# Nanobody mutations against a bacterial GIY-YIG domain-containing protein

Target, a bacterial GIY-YIG domain-containing protein: MVSRASEASRGPPHIVYYVYILQCSDTSFYVGSTTNLEDRVLAHNAGRGSAYTSKRRPVRLMYMEHFETEAEAVKRERQLKRWSAEKKRSLISGDIQTLKRLSKRYRD

Starting nanobody, numbered sequentially along the chain: QVQLQESGGGLVQAGGSLRLSCAASGRTFGTVLIGWFRQAPGKEREFVAAVIWLGDITYNADSVKGRFTISRDNAKNTVSLQMNSLKPEDTAVYYCAAIPPRGSSGEYTHYWGQGTQVTVSS

A model of the two together, with the target as the first chain:
Amino acid sequence: MVSRASEASRGPPHIVYYVYILQCSDTSFYVGSTTNLEDRVLAHNAGRGSAYTSKRRPVRLMYMEHFETEAEAVKRERQLKRWSAEKKRSLISGDIQTLKRLSKRYRD
Amino acid sequence: QVQLQESGGGLVQAGGSLRLSCAASGRTFGTVLIGWFRQAPGKEREFVAAVIWLGDITYNADSVKGRFTISRDNAKNTVSLQMNSLKPEDTAVYYCAAIPPRGSSGEYTHYWGQGTQVTVSS
């Protein structure tokens, strides 16, 4: 026997919301959001992603962030869409700089 | 939340090949990069190779360029490092690392495997 509150709280699987940046064939960037990143990238490359990317295939995934809620992901997507290409490149390169930092000495 | 287990290390003669594997388990939350690092005795840990999620874009250290190939198998949730034309200078403990994407929590946590020894004899 379950109450309405108990069923809701035991609930559904966690949904992860992604915000992502693609680099298009003309080197421009596309920002989107999705709950299934792999399928979405495939759709873009099949010409079913957006009008912008369909004309600029192939596209490559360059960056992603994850969020626990749709509202957070939508807010971030809108923010990143307004950023310049230079600022998007800086965000992308930050992940590589993190890799380089992991190469530094870590013992005391 | 992510556990990493390396395998495939061992002893090999110079010029030989080895393939390392890194199995990821737990919640991988769309890890942005999975990569390999190595540490030889008395040296700093250094970057070897990494792949962006979905396996399309790779990065290699200059010292291994053209000899090592990183690849990802999404179905098995594994990343492999194919090491060809091995040199004694490649002798090290090899570590797998996962770097999760940035997100709403602001948390940023690296995950490391325990390492696997690769020894290249002359």
């Amino acid at each position: 026997m379950v109450s309405r509150a108990s069923e809701a709280s035991r609930g559904p699987p966690h949904i992860v919301y992604y915000v992502y940046i693609l680099q298009c064939s003309d080197t421009s960037f596309y920002v989107g959001s999705t709950t299934n990143l792999e399928d979405r990238v495939l759709a873009h490359n099949a010409g079913r992603g957006s009008a912008y990317t369909s004309k600029r295939r192939p596209v490559r995934l360059m960056y992603m962030e994850h969020f626990e809620t749709e509202a957070e992901a939508v807010k971030r997507e809108r923010q990143l869409k307004r950023w310049s290409a230079e600022k998007k490149r800086s965000l992308i390169s930050g992940d590589i700089q993190t890799l380089k930092r992991l190469s530094k000495r870590y013992r005391d | 939340q992510v556990q990493l287990q390396e395998s495939g290390g061992g002893l090999v003669q110079a010029g030989g090949s080895l393939r390392l594997s890194c199995a990821a388990s737990g919640r991988t939350f769309g890890t942005v990069l999975i990569g390999w690092f190595r540490q030889a005795p008395g040296k700093e840990r250094e970057f070897v190779a990494a792949v962006i999620w979905l396996g399309d874009i790779t990065y290699n250290a200059d010292s291994v360029k053209g000899r090592f190939t990183i690849s990802r198998d999404n179905a098995k949730n594994t990343v492999s490092l194919q090491m060809n034309s091995l040199k004694p200078e490649d002798t090290a403990v090899y570590y797998c690392a996962a770097i999760p994407p940035r997100g709403s929590s602001g948390e940023y946590t690296h995950y490391w495997g325990q390492g696997t020894q690769v020894t290249v004899s002359s």

All structures and binding outcomes here are computed predictions, and none was measured in an assay.

1. The first candidate carries three binder mutations: Leu54 to Ile in CDR2, and Pro101 to Ile and Gly103 to Leu in CDR3. In the starting design, our baseline, Leu54 rests against target Glu38 and Leu61, Pro101 lies along target Met64, Glu65 and His66, and Gly103 grazes target His66 and Phe67. The candidate ranks worse, with no reliable binding pose. Replacing both a proline and a glycine could reshape CDR3, but the three effects cannot be separated.

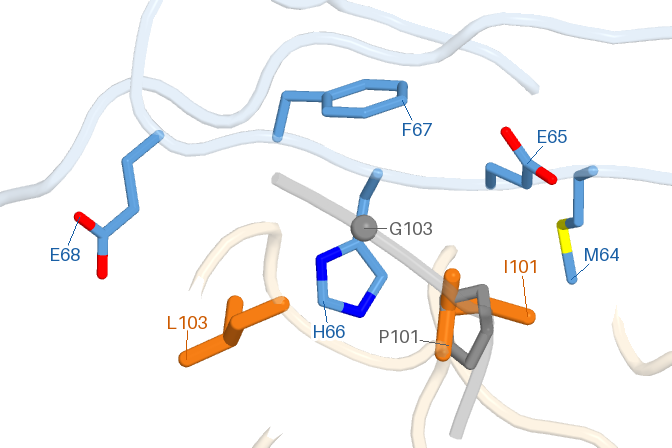
Pro101 to Ile and Gly103 to Leu beside target Met64 through Glu68, with old side chains in gray, new ones in orange and target residues in blue. These views use one predicted model apiece and draw its polar contacts as dashes; only those that persist from model to model count as bonds in the text.

2. Binder Asp56, which forms a salt bridge from CDR2 to target Arg60, goes to Pro. This is predicted to be deleterious, and the nanobody can no longer be placed with confidence. Proline removes the negative charge and restricts the backbone, and either could unsettle this part of the interface.

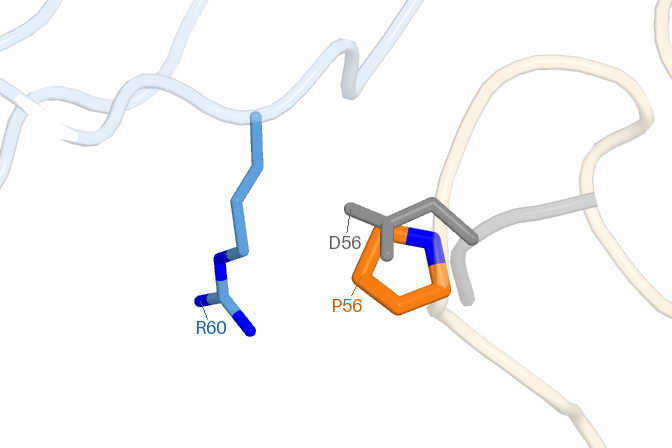
Asp56 to Pro, shown with target Arg60.

3. Next come Ile99 to Leu, Gly103 to Tyr and Ser104 to Thr, all in CDR3. Binder Ile99 sits against the target's helical Leu99 and Leu102, Gly103 skims target His66 and Phe67, and Ser104 meets target Phe67 and Glu72. The result is a poorer predicted binder without a dependable pose. An aromatic ring may be hard to fit where glycine was, though the two subtler mutations could also contribute.

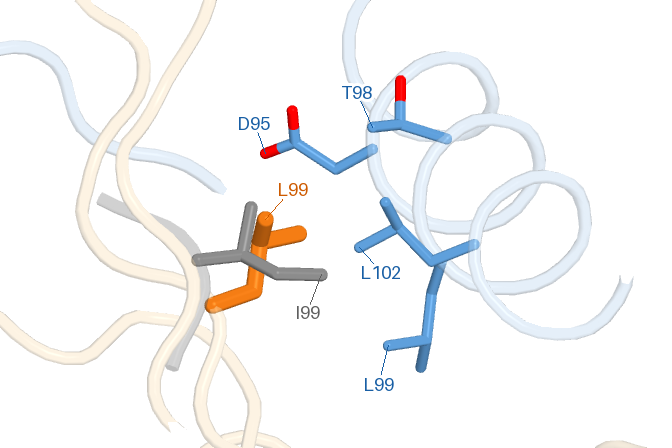
Ile99 to Leu near target Asp95, Thr98, Leu99 and Leu102.

4. This candidate combines Ala50 to Tyr in CDR2 with Arg102 to Gln and Ser104 to Asp in CDR3. Ala50 just reaches target Leu99, while Ser104 contacts target Phe67 and Glu72. Binder Arg102 has a salt bridge to target Asp95 and a backbone-to-backbone hydrogen bond with target His66. The combination ranks worse and yields no trustworthy complex. Charge is a plausible cause, since CDR3 loses a positive group and gains a negative one near acidic target residues, but the bulky tyrosine is also suspect.

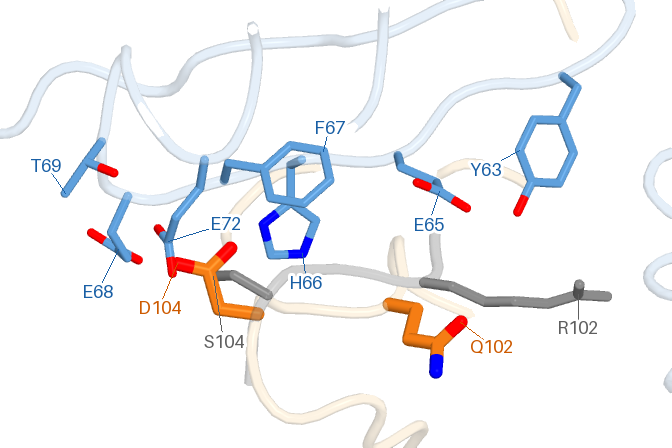
Arg102 to Gln and Ser104 to Asp, superimposed on the baseline pose near target Glu65, His66, Phe67 and Glu72.

5. In CDR1, Phe29 goes to Met, replacing a ring that only brushes target Tyr18. The candidate is a better predicted binder and becomes the baseline. Met29 itself has no consistent contact with the target. Elsewhere, binder Ile52 picks up target Ile96 and binder Tyr108 hydrogen-bonds to target Asp95, while binder Val32, Phe47 and Pro101 lose contact with target Met64, Leu99 and Glu65, respectively. The benefit seems indirect, and these exchanges do not clearly explain it.

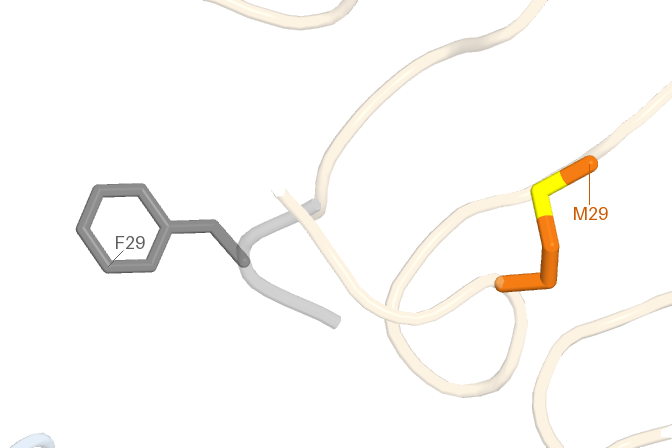
Phe29 to Met with the two binders superimposed and no target residue near enough to draw.

6. Binder His110, which leans on target Leu102 from the end of CDR3, is mutated to Asp. The candidate ranks far worse, and its position on the target becomes uncertain. In this setting, a short, charged side chain may be a poor substitute for a ring beside leucine.

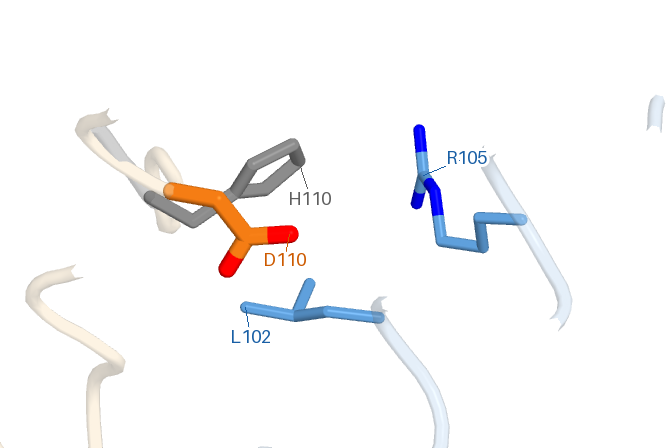
His110 to Asp, superimposed on the baseline pose beside target Leu102 and Arg105.

7. Three CDR3 residues change together: Ile99 to Glu, Ser104 to Ile and Tyr108 to Phe. In the baseline, Ile99 nestles among target Thr98, Leu99 and Leu102, and Ser104 touches target Phe67. Tyr108 lies on target Thr98 and hydrogen-bonds to target Asp95. The set is predicted to be strongly deleterious, leaving no credible pose. Glutamate would bring charge into a largely nonpolar patch and phenylalanine lacks the hydrogen-bonding hydroxyl, although neither mutation is tested alone.

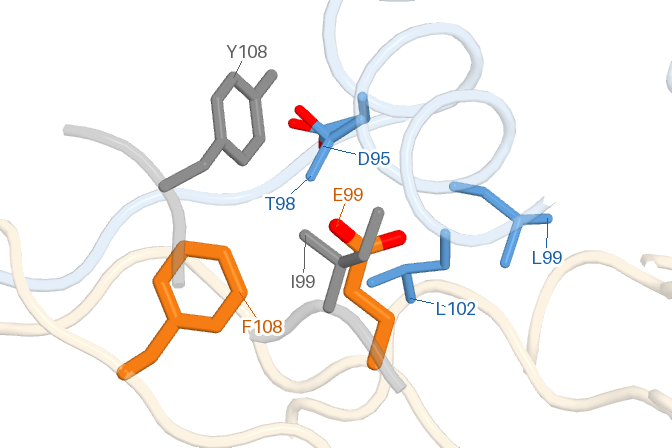
Ile99 to Glu and Tyr108 to Phe near target Asp95, Thr98, Leu99 and Leu102.

8. Gly30 to Ile adds a side chain to CDR1, where the glycine makes only glancing contact with target Met64. The mutation is predicted to be about neutral and is not kept. Ile30 merely grazes target Glu38 and Met64, and the binder loses both the Ile52 contact with target Ile96 and the Tyr108 hydrogen bond to target Asp95. There appears to be room for the side chain, but little for it to grip in this pose.

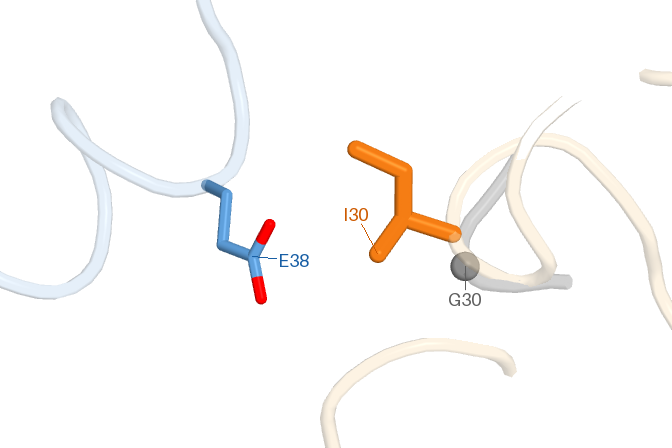
Gly30 to Ile, shown with target Glu38.

9. Ile57 to Gly removes the CDR2 side chain that lies across Arg60 and Met62 on a target strand. This candidate is a much poorer predicted binder, with no well-defined placement. Glycine probably leaves those long target side chains uncovered, and it may also loosen the loop.

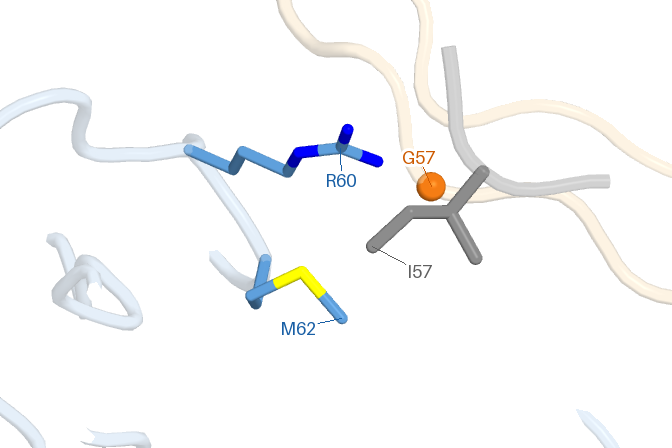
Ile57 to Gly beside target Arg60 and Met62.

10. Here the mutations are Ile57 to Val, Pro101 to Arg and His110 to Asp. Ile57 covers target Arg60 and Met62, Pro101 touches target Met64 and has a backbone hydrogen bond to target His66, and His110 contacts target Leu102. The candidate ranks far better, and all three mutations enter the baseline. In a shifted pose, Val57 and Asp110 keep their predecessors' partners. Arg101 lies against target Tyr63, hydrogen-bonds to it and to the backbone of target Met64, and forms a salt bridge with target Asp95. Binder Met29, Val32 and Phe47 gain nonpolar contacts, while Leu33 and Phe37 lose some. The arginine, linking a target strand to a helix, is the likeliest source of the gain, though it is not isolated. Asp110 ranked far worse on its own, so its effect seems to depend on context.

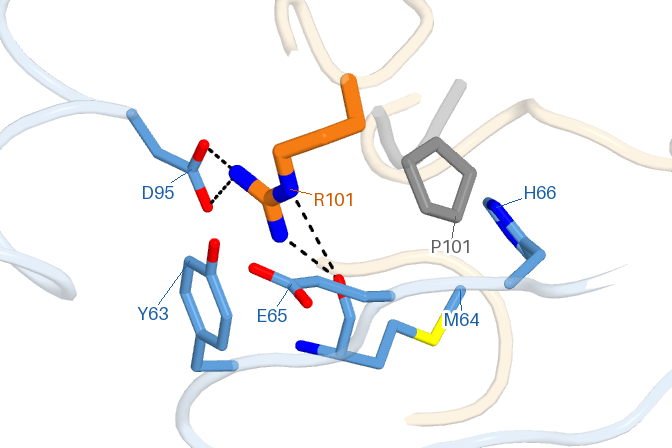
Pro101 to Arg among target Tyr63, Met64, Glu65, His66 and Asp95.

11. Ile99 to Leu now appears alone, at a point where the binder's isoleucine rests on target Leu102. The candidate ranks far worse. The new leucine contacts target Thr98 and Leu99 instead. Binder Phe37 gains packing and Asp110 pairs with target Arg105, but binder Phe47 loses a backbone hydrogen bond to target Ser103, Tyr59 leaves target Leu99, and Arg72 loses its salt bridge to target Glu38. Since leucine and isoleucine are the same size, the position of the branch probably matters for seating the binder on this helix.

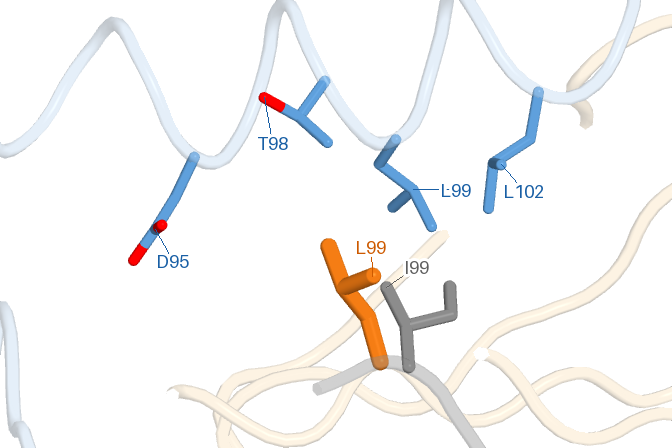
Ile99 to Leu alongside target Asp95, Thr98, Leu99 and Leu102.

12. In CDR1, Val32 to Leu lengthens a side chain that sits on target Met64. The extra carbon is predicted to be highly deleterious. Leu32 holds no lasting target contact, and the pose moves. Binder Thr31, Phe37 and Ile99 find new contacts, but Met29 leaves target Val16, Ile52 leaves target Leu61, and Phe47 loses its backbone hydrogen bond to target Ser103. The likely explanation is that leucine does not fit the space valine occupies.

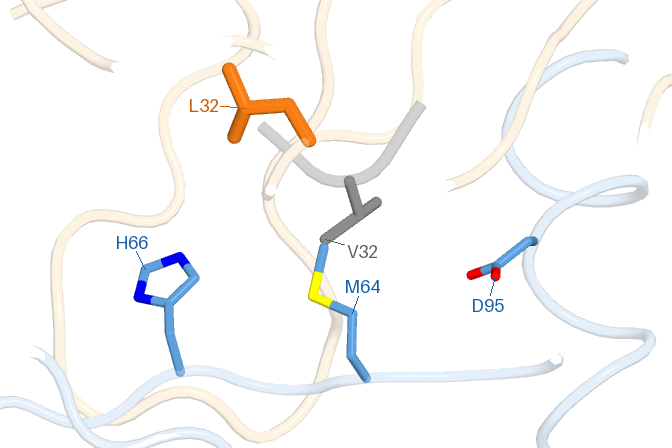
Val32 to Leu near target Met64, His66 and Asp95.

13. Three adjacent CDR1 residues change: Met29 to Phe, Gly30 to Ile and Thr31 to Leu. Met29 contacts target Val16, while Gly30 lightly touches target His66 and Thr31 skims target Met64 and His66. This is a much better predicted binder, and it takes over as the baseline. Phe29 lies against target Val16 and His66 and makes a backbone hydrogen bond to target Tyr18. Ile30 also settles on target His66, whereas Leu31 only brushes target Met64. Binder Leu33 and Phe37 regain helix contacts as Phe47, Ala50 and Tyr59 leave target Leu99. No single mutation can be credited, but the pose adopted in candidate 10 may give Phe29 and Ile30 a surface they previously lacked.

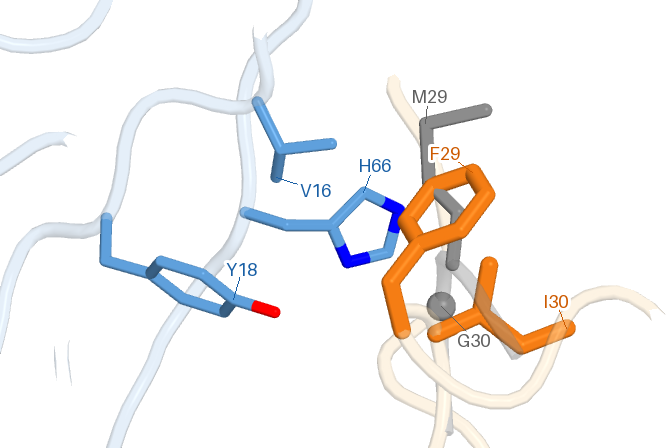
Met29 to Phe and Gly30 to Ile beside target Val16, Tyr18 and His66.

14. This candidate has Asp56 to Gly and Tyr59 to Phe in CDR2, plus Ile99 to Glu in CDR3. Asp56 holds target Arg60 through a salt bridge and a backbone hydrogen bond, Tyr59 rests on target Ile96, and Ile99 contacts target Thr98 and Leu99. Together the mutations rank far worse. Gly56 keeps only the backbone bond, and Phe59 preserves the Ile96 contact. Glu99 still touches target Thr98 but brings its negative charge close to target Asp95. Despite some new contacts elsewhere, binder Phe29, Leu33 and Arg101 each lose one. The missing salt bridge and the charge repulsion are the most plausible causes.

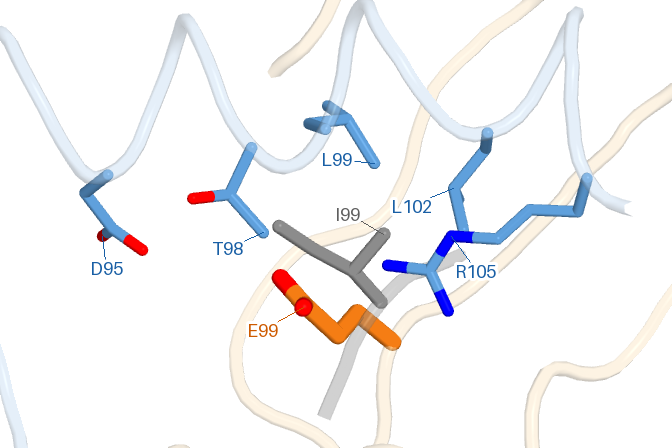
Ile99 to Glu with target Asp95, Thr98, Leu99, Leu102 and Arg105.

15. Each CDR receives a mutation: Phe29 to Ser, Ile52 to Arg and Tyr108 to Pro. Phe29 engages target Val16, Tyr18 and His66, Ile52 sits on target Leu61 and Met62, and Tyr108 is in slight contact with target Thr98 and Leu102. The candidate is a far poorer predicted binder, and no convincing pose emerges. Serine gives up the ring, arginine puts a long, charged group at a hydrophobic contact, and proline constrains CDR3. Any of these could be responsible.

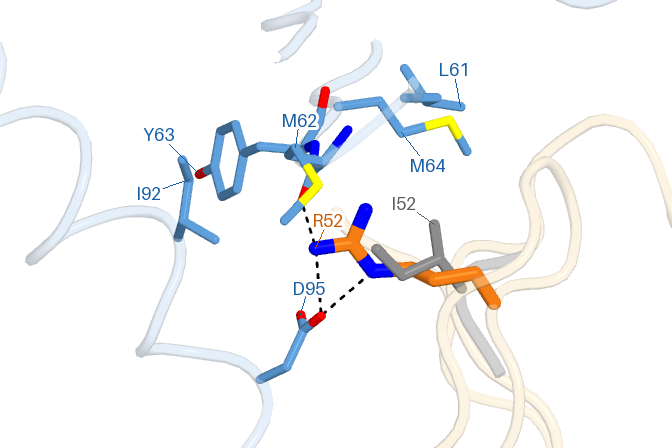
Ile52 to Arg near target Leu61 through Met64, Ile92 and Asp95.

16. Phe29 to Met and Leu33 to Ile in CDR1 accompany Trp53 to Met in CDR2. Phe29 contacts target Val16, Tyr18 and His66, Leu33 spans target Asp95, Ile96 and Leu99, and Trp53 grazes target Leu61 and Met64. These mutations are predicted to be strongly deleterious and are not kept. Met29 retains only the backbone hydrogen bond to target Tyr18, Ile33 touches only target Asp95, and Met53 scarcely reaches target Leu61. Other contacts are exchanged, including a new salt bridge from binder Arg27 to target Glu68 and a lost backbone bond from Asp56 to target Arg60. Reduced hydrophobic packing probably matters, and the earlier benefit of Met29 may belong only to the earlier pose.

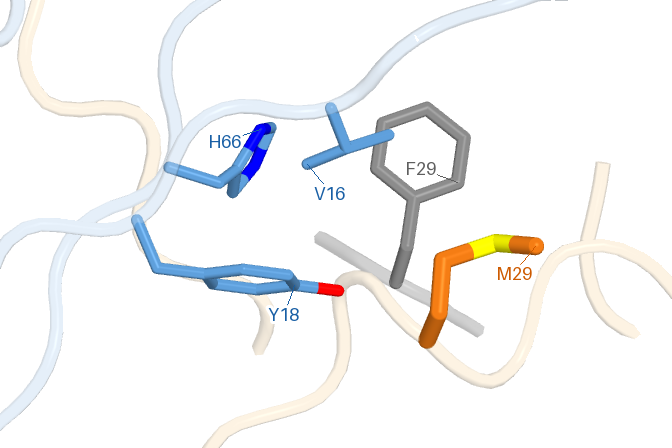
Phe29 to Met beside target Val16, Tyr18 and His66.

Candidate 13 is the best design overall, ranking far better than the start, with a confidently predicted interface. It carries Gly30 to Ile, Thr31 to Leu, Ile57 to Val, Pro101 to Arg and His110 to Asp, with position 29 restored to Phe.

Final nanobody: QVQLQESGGGLVQAGGSLRLSCAASGRTFILVLIGWFRQAPGKEREFVAAVIWLGDVTYNADSVKGRFTISRDNAKNTVSLQMNSLKPEDTAVYYCAAIPRRGSSGEYTDYWGQGTQVTVSS

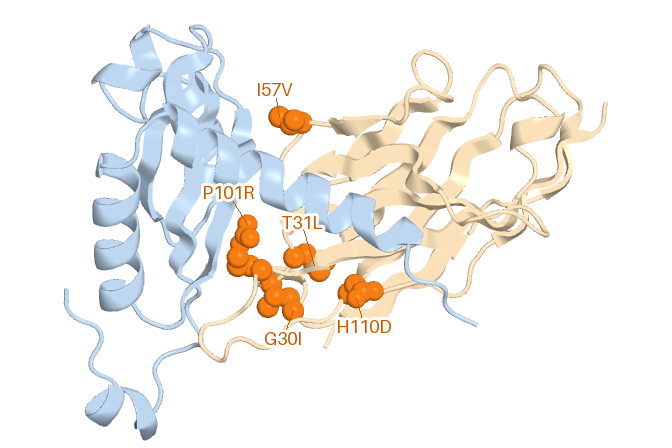
The whole final complex, with the target in pale blue, the binder in pale orange and side chains that differ from the start as orange spheres.

The predictions favor a binder that covers two adjoining target surfaces with well-fitted hydrophobic side chains. On the strand side, binder Phe29 and Ile30 meet target His66, with Phe29 also reaching Val16. A compact Val32 suits target Met64, and aliphatic residues at binder positions 52 and 57 cover target Leu61, Met62 and the stem of Arg60. On the helical side, binder Leu33, Ile99 and framework Phe37 surround target Leu99, with Tyr59 on target Ile96 and framework Trp112 on target Leu102.

The favored charges complement the target's: binder Arg101 with target Asp95, binder Asp56 with target Arg60, and framework Arg72 with target Glu38. The case for Arg101, as for Phe29 and Ile30, rests on mutations made in groups, and Asp110 appears acceptable only in the right context.

The clearest substitutions to avoid are leucine at binder positions 32 or 99, proline at 56 and glycine at 57, each predicted to be deleterious alone. Combinations that add negative charge near target Asp95 or bulk at binder Gly103 also rank poorly. Even among similar hydrophobic residues, the predictions favor the one whose length and branching fit the current pose.